# A minibinder against alanine racemase

A lone phenylalanine, set in a loop beside an acid-rich helix, marks this site on alanine racemase from Alphaproteobacteria.

Target: MGIIEPATRLRPQTETSDPAETGVLTVDLPALADNWRMMARLAGGAECGAVVKADAYGLGLAPAMRALLAAGCRTFFVANVVEGEAARAVAPDATIYVFDGLVPGAARRLIAANLLPALGSLVEIEEWASTGRKPKAAIHFDTGMNRFGIPIHEAAQAAERARQITPTLVMSHFVSSQMRDAPGNDRQIEAFLDARARFADIPASMSNSSGVFLPQRPHFDLVRPGYALYGGNPTPYAECPVRAVARLTARILSTREIEPGACVGYDAVWSARKRTRIATIGVGYADGVPVGATGCAGKPAGEALVGGVRCPFLGRVSMDYIVLDVSDAPPDAAQRGEWVELLGEGICVEEAASRAGTIGYEILTRLGTRFSRRYIEA

Starting 70-residue binder: SELLRALRRSRAAREAFRFLWRRARERIERGGDAGDLLDRIEEIAASHGLDEALENVRRWLRRRREAAAQ

Co-folded model of the target and the binder:
């Protein structure tokens, strides 16, 4: 491994590693772009945007946005004004919506960065209107999540107050779109149609990644994929339709054989039933591998891929280290200095999440900063 | 710009018709009341010239009533 280039000029992924590295996150930007193109094709006549909040779901805002821009994406969604300012620095001409809406005191920053708040209350519409002559914004209706958005029973009042602004998008958000047959999906669509009717000449948007796959095809004018862009499965009831984007690898730091009865890790929560070859790897929960990936009754431990073989975590996941049972791995792949896969094409985000007792969103967004980050360019 | 807005309104009407008809049909098939949805469908069709789509809805309803009478 030579001198590390700036993040926008990644080395090929198969090159030599820095000998001091013990964990590497590799982000496949061509795969991210392919996932977006697939979602854009599924959207048909609707525009395909991109949700890039939380530092592009933990994978890096700037490189992700550059790949999405190159693929043709022109509308982006972030959570807050700080994320919006960072996104604007990457994309001077793109449309950028801020899900938080108008936080008190944030109007000047929204205007200065040319960010469009998703106004989720009547008071936000009035406050935004006071900042200029019919300023542009999205209108966000709540159709059942009770997190953000104007309640449907206030839709008439929202339409009246919206005469003082220039609405550019009318939107809502599914509660359970990943559940294809959830009865709430149709109820939310029906509720959105009521609110949307008051804004018939304004573009409408409802679908997140999972919504794009619903048989109702609730695309409207714009879809907002997030999770699927980064390799998360938007259809947990079927085969994952998107490519893996994130690959997390860790280095074997030590190996040994232990005898029956020997314990591993804090509090001795695991003990060997037979002679076992073990390997200690150089990532732990400080790096984003949840402590919940520790095995317990009713939930199997996390796994790593060692020379193509699944090797379970032994004992408690610790801050800096995980111990693997490598007894079944090829011996040459299970040696000190070799690399194992914790996340990637072999161990997908959903599997890693399930074995950790969490969701794939959390796996991605909690990836730490202690390991090296590498970007495969298109 | 006014043409684009008019086209968007027309597309919105067809989408609303499609969603509401699917919902109404499901309620009717389960023996439920869909009168409010059918009223909205008729209103949309009248306002946006969706006469053929509305006739298909009416034909489906007639066939179902005939089947139920047997």
């Amino acid at each position: 491994m030579g001198i590390i280039e700036p993040a926008t000029r990644l080395r090929p992924q198969t090159e030599t590693s820095d000998p001091a590295e013990t964990g590497v996150l590799t982000v496949d930007l061509p795969a991210l772009a392919d996932n977006w193109r697939m979602m854009a094709r599924l959207a048909g006549g609707a525009e395909c945007g991109a949700v890039v909040k939380a530092d592009a779901y933990g994978l890096g805002l700037a490189p992700a946005m550059r790949a999405l821009l190159a693929a043709g994406c022109r509308t982006f969604f972030v959570a807050n004004v700080v994320e919006g300012e960072a996104a604007r620095a990457v994309a001077p001409d793109a449309t950028i919506y801020v899900f938080d809406g108008l936080v008190p005191g944030a109007a000047r920053r929204l205007i200065a960065a040319n960010l469009l708040p998703a106004l989720g209350s009547l008071v936000e519409i009035e406050e935004w209107a006071s900042t200029g002559r019919k300023p542009k914004a999205a209108i966000h209706f709540d159709t059942g999540m009770n997190r953000f958005g104007i309640p449907i029973h206030e839709a008439a009042q929202a339409a009246e107050r919206a005469r003082q602004i220039t609405p550019t998008l009318v939107m809502s958000h599914f509660v359970s779109s990943q559940m294809r047959d959830a009865p709430g999906n149709d109820r939310q669509i029906e509720a959105f149609l009521d609110a949307r009717a008051r804004f018939a000449d304004i573009p409408a948007s409802m679908s997140n990644s999972s919504g794009v796959f619903l048989p109702q095809r609730p695309h409207f004018d714009l879809v907002r994929p997030g999770y699927a862009l980064y390799g998360g499965n938007p259809t947990p009831y079927a085969e994952c339709p998107v490519r893996a984007v994130a690959r997390l690898t860790a280095r074997i730091l030590s190996t040994r054989e232990i005898e029956p009865g020997a314990c591993v890790g804090y509090d001795a929560v695991w003990s060997a039933r037979k002679r076992t070859r073990i390997a200690t790897i150089g990532v732990g929960y400080a790096d984003g591998v949840p402590v919940g990936a520790t095995g317990c009754a009713g939930k199997p431990a996390g796994e790593a891929l060692v020379g193509g073989v699944r090797c379970p975590f032994l004992g408690r996941v610790s801050m800096d280290y995980i111990v693997l049972d490598v007894s079944d791995a090829p011996p040459d792949a299970a040696q000190r200095g070799e690399w194992v896969e914790l996340l990637g094409e072999g161990i997908c985000v959903e599997e890693a999440a399930s074995r950790a007792g969490t969701i794939g969103y959390e796996i991605l967004t909690r990836l730490g900063t202690r390991f090296s980050r590498r970007y495969i360019e298109a | 710009s006014e043409l684009l807005r008019a086209l968007r309104r027309s597309r919105a009407a067809r989408e609303a018709f499609r969603f509401l008809w699917r919902r109404a049909r499901e309620r009717i098939e389960r023996g439920g009341d869909a009168g409010d949805l059918l009223d909205r469908i008729e209103e949309i069709a009248a306002s946006h010239g969706l006469d053929e789509a509305l006739e298909n809805v009416r034909r489906w309803l007639r066939r179902r009533r005939e089947a139920a009478a047997q």

All structures and binding changes here are computed by a model, not measured. Each candidate makes two replacements in the binder and is compared with the best design so far.

## Along the binder's first helix

Q: What do R18K and R22N do?

A: They are predicted to weaken binding. Binder Arg18 hydrogen-bonds to the backbone of target Gln216 and Arg217, whereas lysine finds no steady partner. Asn22 lies against that loop but gives up Arg22's salt bridge to target Asp186, and the binder shifts.

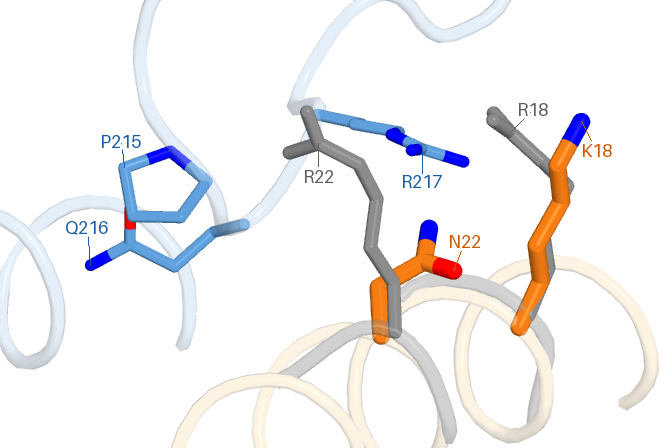
R18K and R22N near target Pro215, Gln216 and Arg217 (blue), with the old binder laid onto the new pose, old side chains gray and new ones orange. Throughout, dashed lines are the polar contacts of just the one model drawn; the text goes by what most predictions agree on, which may be fewer bonds.

Q: How about R8K with A16D?

A: The calculation strongly disfavors them and cannot place the binder reliably. Binder Arg8 had rested on target Asp201 and Pro203. Ala16 grazed target Leu193, a greasy neighbor that may suit aspartate poorly.

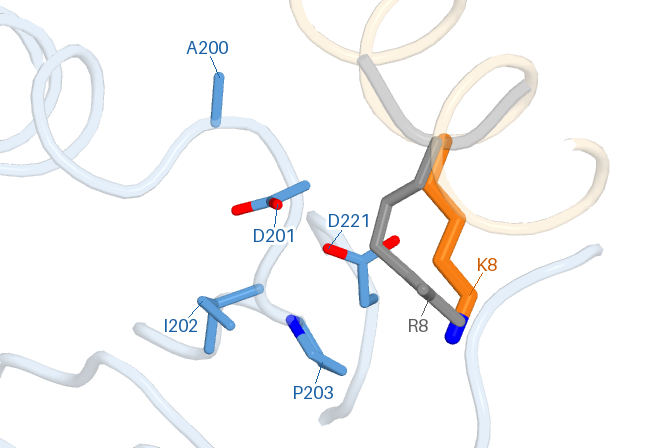
R8K, laid onto the earlier pose, near target Asp201 and Pro203.

Q: And R18A with L37F?

A: This candidate is less likely to bind, by the model, and its position is uncertain. Alanine cannot supply Arg18's hydrogen bonds to the target loop, while phenylalanine adds bulk where binder Leu37 only brushed target Glu190.

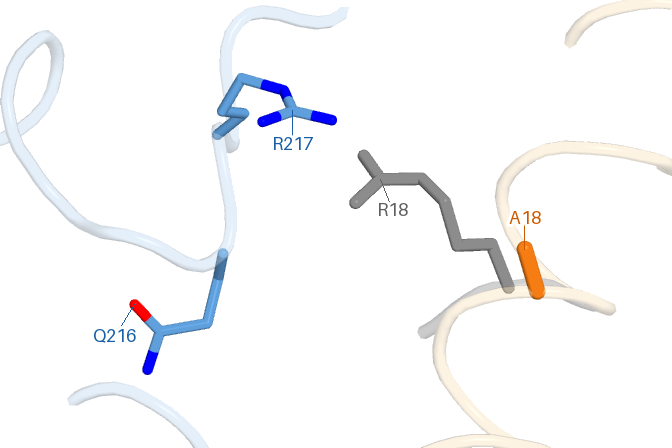
R18A beside target Gln216 and Arg217.

Q: What follows from L7E and R18P?

A: Binding is predicted to diminish sharply, with no dependable placement. Binder Leu7 had no lasting target contact. Proline removes Arg18's hydrogen bonds and may also distort the helix.

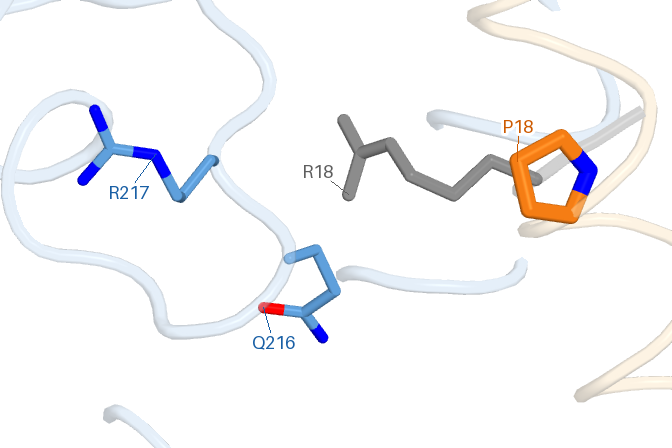
R18P beside target Gln216 and Arg217.

## Facing the target's loop and helix

Q: Where do E15Q and R22Y lead?

A: They are predicted to strengthen binding, and both carry forward. Like the glutamate before it, binder Gln15 rests on target Phe220, but it adds hydrogen bonds to Arg196 and Asp221. A neutral amide plausibly sits better near that aspartate. Binder Tyr22 trades the Asp186 salt bridge for packing against target Pro215, keeping contact with Gln216.

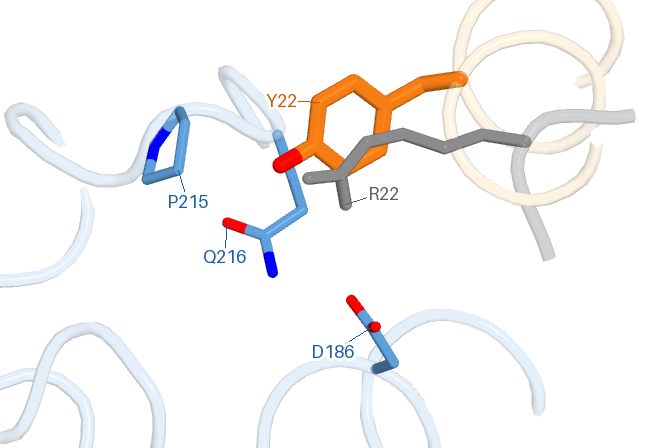
R22Y with target Asp186, Pro215 and Gln216.

Q: What happens with F19L and R23L?

A: The calculation favors the pair, which joins the best design so far. Binder Leu19 retains phenylalanine's contacts with target Ile189, Leu193 and Gln216, leaves Asp186 and Glu190, and reaches Phe220. Leu23 packs against target Asp186, Ile189 and Glu190, while binder Arg27 takes over Arg23's salt bridge to Glu190. Leucines may simply fit this nonpolar patch better.

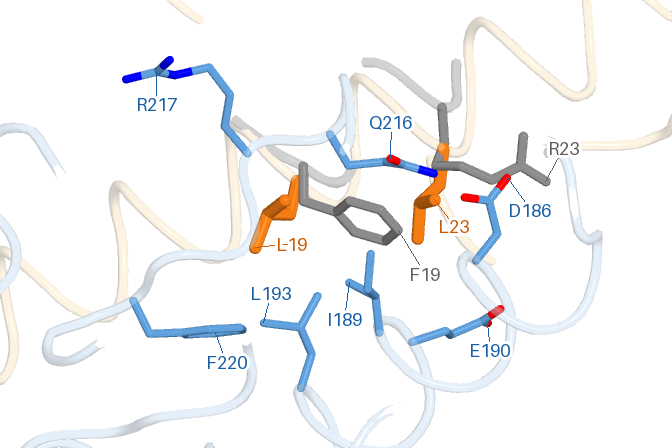
F19L and R23L among target Asp186, Ile189, Glu190, Leu193 and Phe220.

## Around target Ala200 and Asp221

Q: How do A12Q and L37K fare?

A: They are predicted to be deleterious. Where binder Ala12 touched target Ala200, glutamine hydrogen-bonds to Arg196, Asp221 and the Ile202 backbone. Binder Lys37 turns packing on target Glu190 into a salt bridge. However, binder Gln15 loses Asp221 and Arg27 loses Glu190, so the newcomers may merely compete for partners.

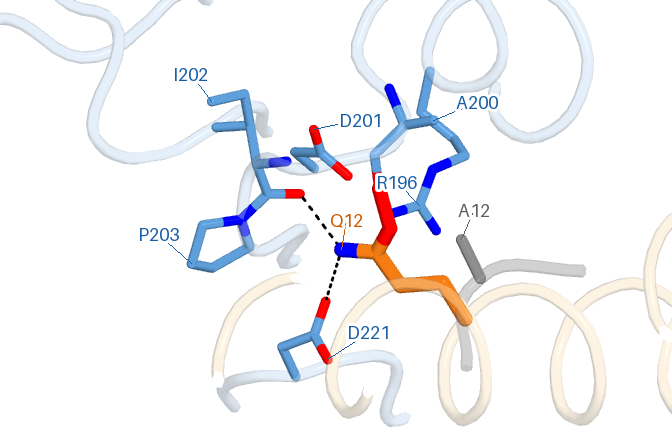
A12Q near target Arg196, Ala200, Ile202 and Asp221.

Q: What of R8I with A12Y?

A: By the model, this candidate is far less likely to bind, and no trustworthy arrangement emerges. Isoleucine removes a positive charge beside target Asp201, and tyrosine may be too large for alanine's place against target Ala200.

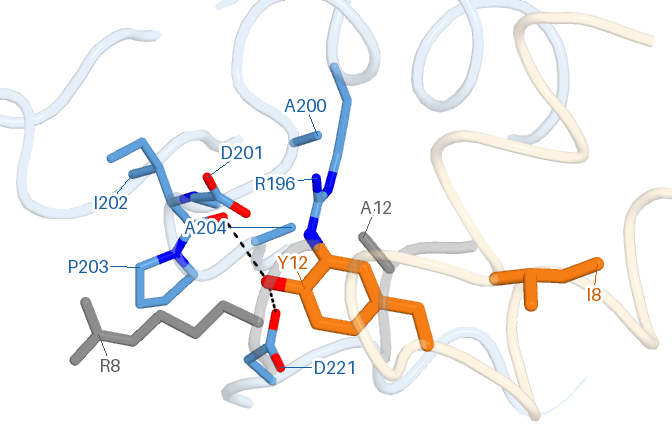
A12Y and R8I near target Arg196, Ala200 and Asp201.

Q: Suppose we make R11H and R27F?

A: A large weakening of binding is predicted, with the binder's placement in doubt. Binder Arg11 bonded to the target's Phe220 backbone and paired with Asp221, while Arg27 paired with Glu190. Neither mostly neutral histidine nor phenylalanine offers arginine's charge and reach.

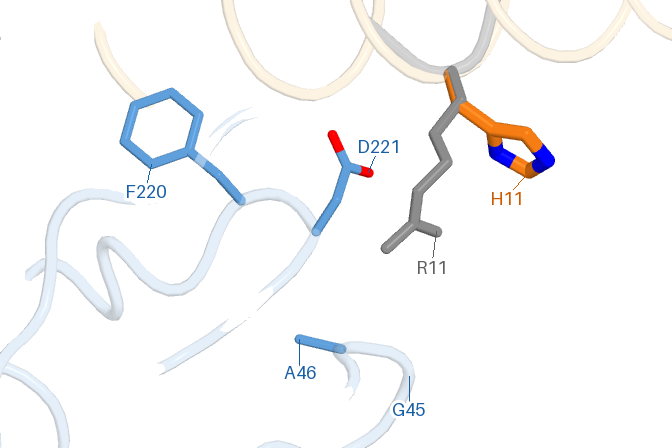
R11H, laid onto the earlier pose, near target Phe220 and Asp221.

## Across the target's acidic residues

Q: What is the effect of E26S and D36R?

A: They are predicted to boost binding, and both are kept. Binder Asp36, on the second helix, sat near the like-charged target Glu190. Arginine instead forms salt bridges with Glu190 and Asp194, plausibly turning repulsion into attraction. Binder Glu26 had no steady contact, and serine just grazes target Asp186.

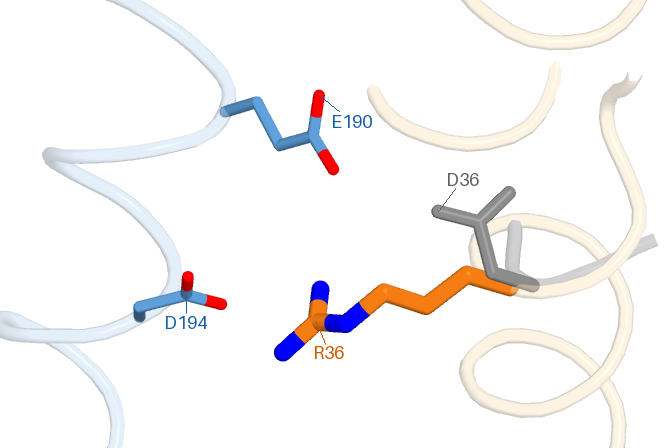
D36R with target Glu190 and Asp194.

Q: And Q15K with S26N?

A: The calculation disfavors them. Binder Lys15 keeps glutamine's contacts with target Phe220 and turns the Asp221 hydrogen bond into a salt bridge, while Asn26 hydrogen-bonds to target Asp186. Yet binder Arg11 loses its bond to the Phe220 backbone and Ala12 leaves Ala200, perhaps offsetting those gains.

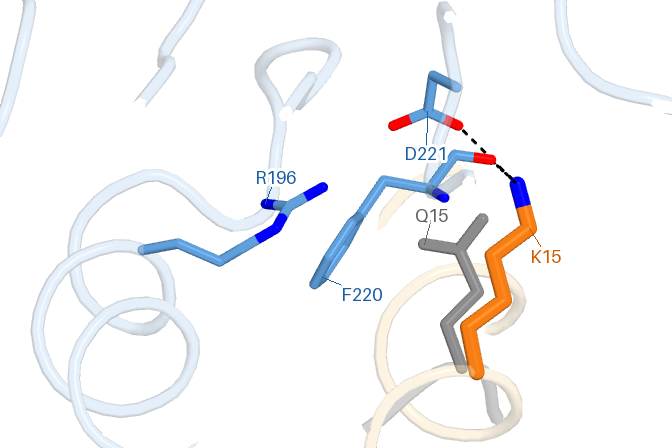
Q15K near target Arg196, Phe220 and Asp221.

Q: What comes of R8K with L23K?

A: Predicted binding diminishes. Binder Lys8 touches target Asp201 as arginine did. Lys23 gains a salt bridge to target Glu190 but abandons leucine's packing on Ile189. Binder Arg27 and Arg36 also lose their bridges to Glu190 and Asp194, respectively, suggesting that the positive charges crowd one another.

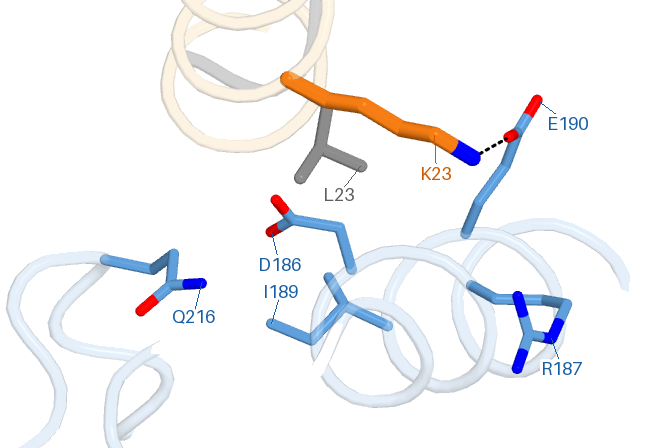
L23K near target Asp186, Ile189 and Glu190.

Q: How does the model treat R9Q and L20V?

A: It predicts weaker binding. Binder Gln9 still lies against target Ala200 and Asp201, but lacks arginine's salt bridge to the latter. The shorter Val20 scarcely reaches target Leu193, on which leucine rested. Either loss could matter.

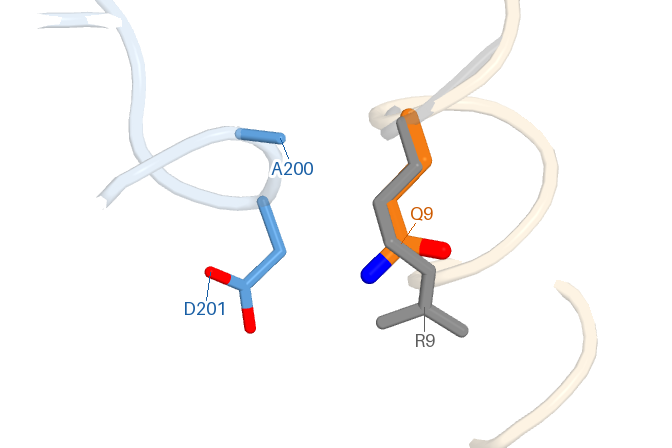
R9Q beside target Ala200 and Asp201.

## The whole interface

The best design overall carries E15Q, F19L, R22Y, R23L, E26S and D36R. It is predicted to bind far better than the start, with a confidently modelled interface.

Final sequence: SELLRALRRSRAARQAFRLLWYLARSRIERGGDAGRLLDRIEEIAASHGLDEALENVRRWLRRRREAAAQ

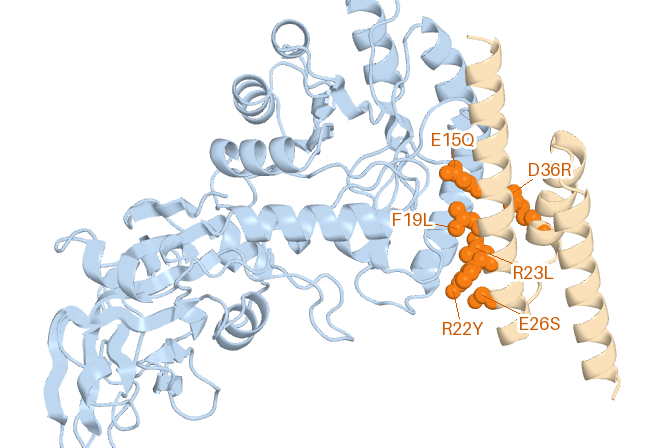
The final complex, with the target pale blue, the binder pale orange and side chains that differ from the start as orange spheres.

Q: What does this target want from a binder?

A: The predictions favor a nonpolar center with polar edges, although paired replacements leave individual contributions uncertain. Binder leucines at 19, 20 and 23 cover target Ile189 and Leu193, and Tyr22 lies against Pro215 and Gln216. Binder Gln15 and Arg18 hydrogen-bond to the target loop's backbone, with a small alanine at 12 beside target Ala200. Binder arginines meet the target's acids: 9 with Asp201, 11 with Asp221, 27 and 36 with Glu190, and 36 and 40 with Asp194.

The calculations suggest avoiding the loss of Arg18, bulk at binder position 12, negative charge facing the acidic helix, and new polar contacts that displace existing ones.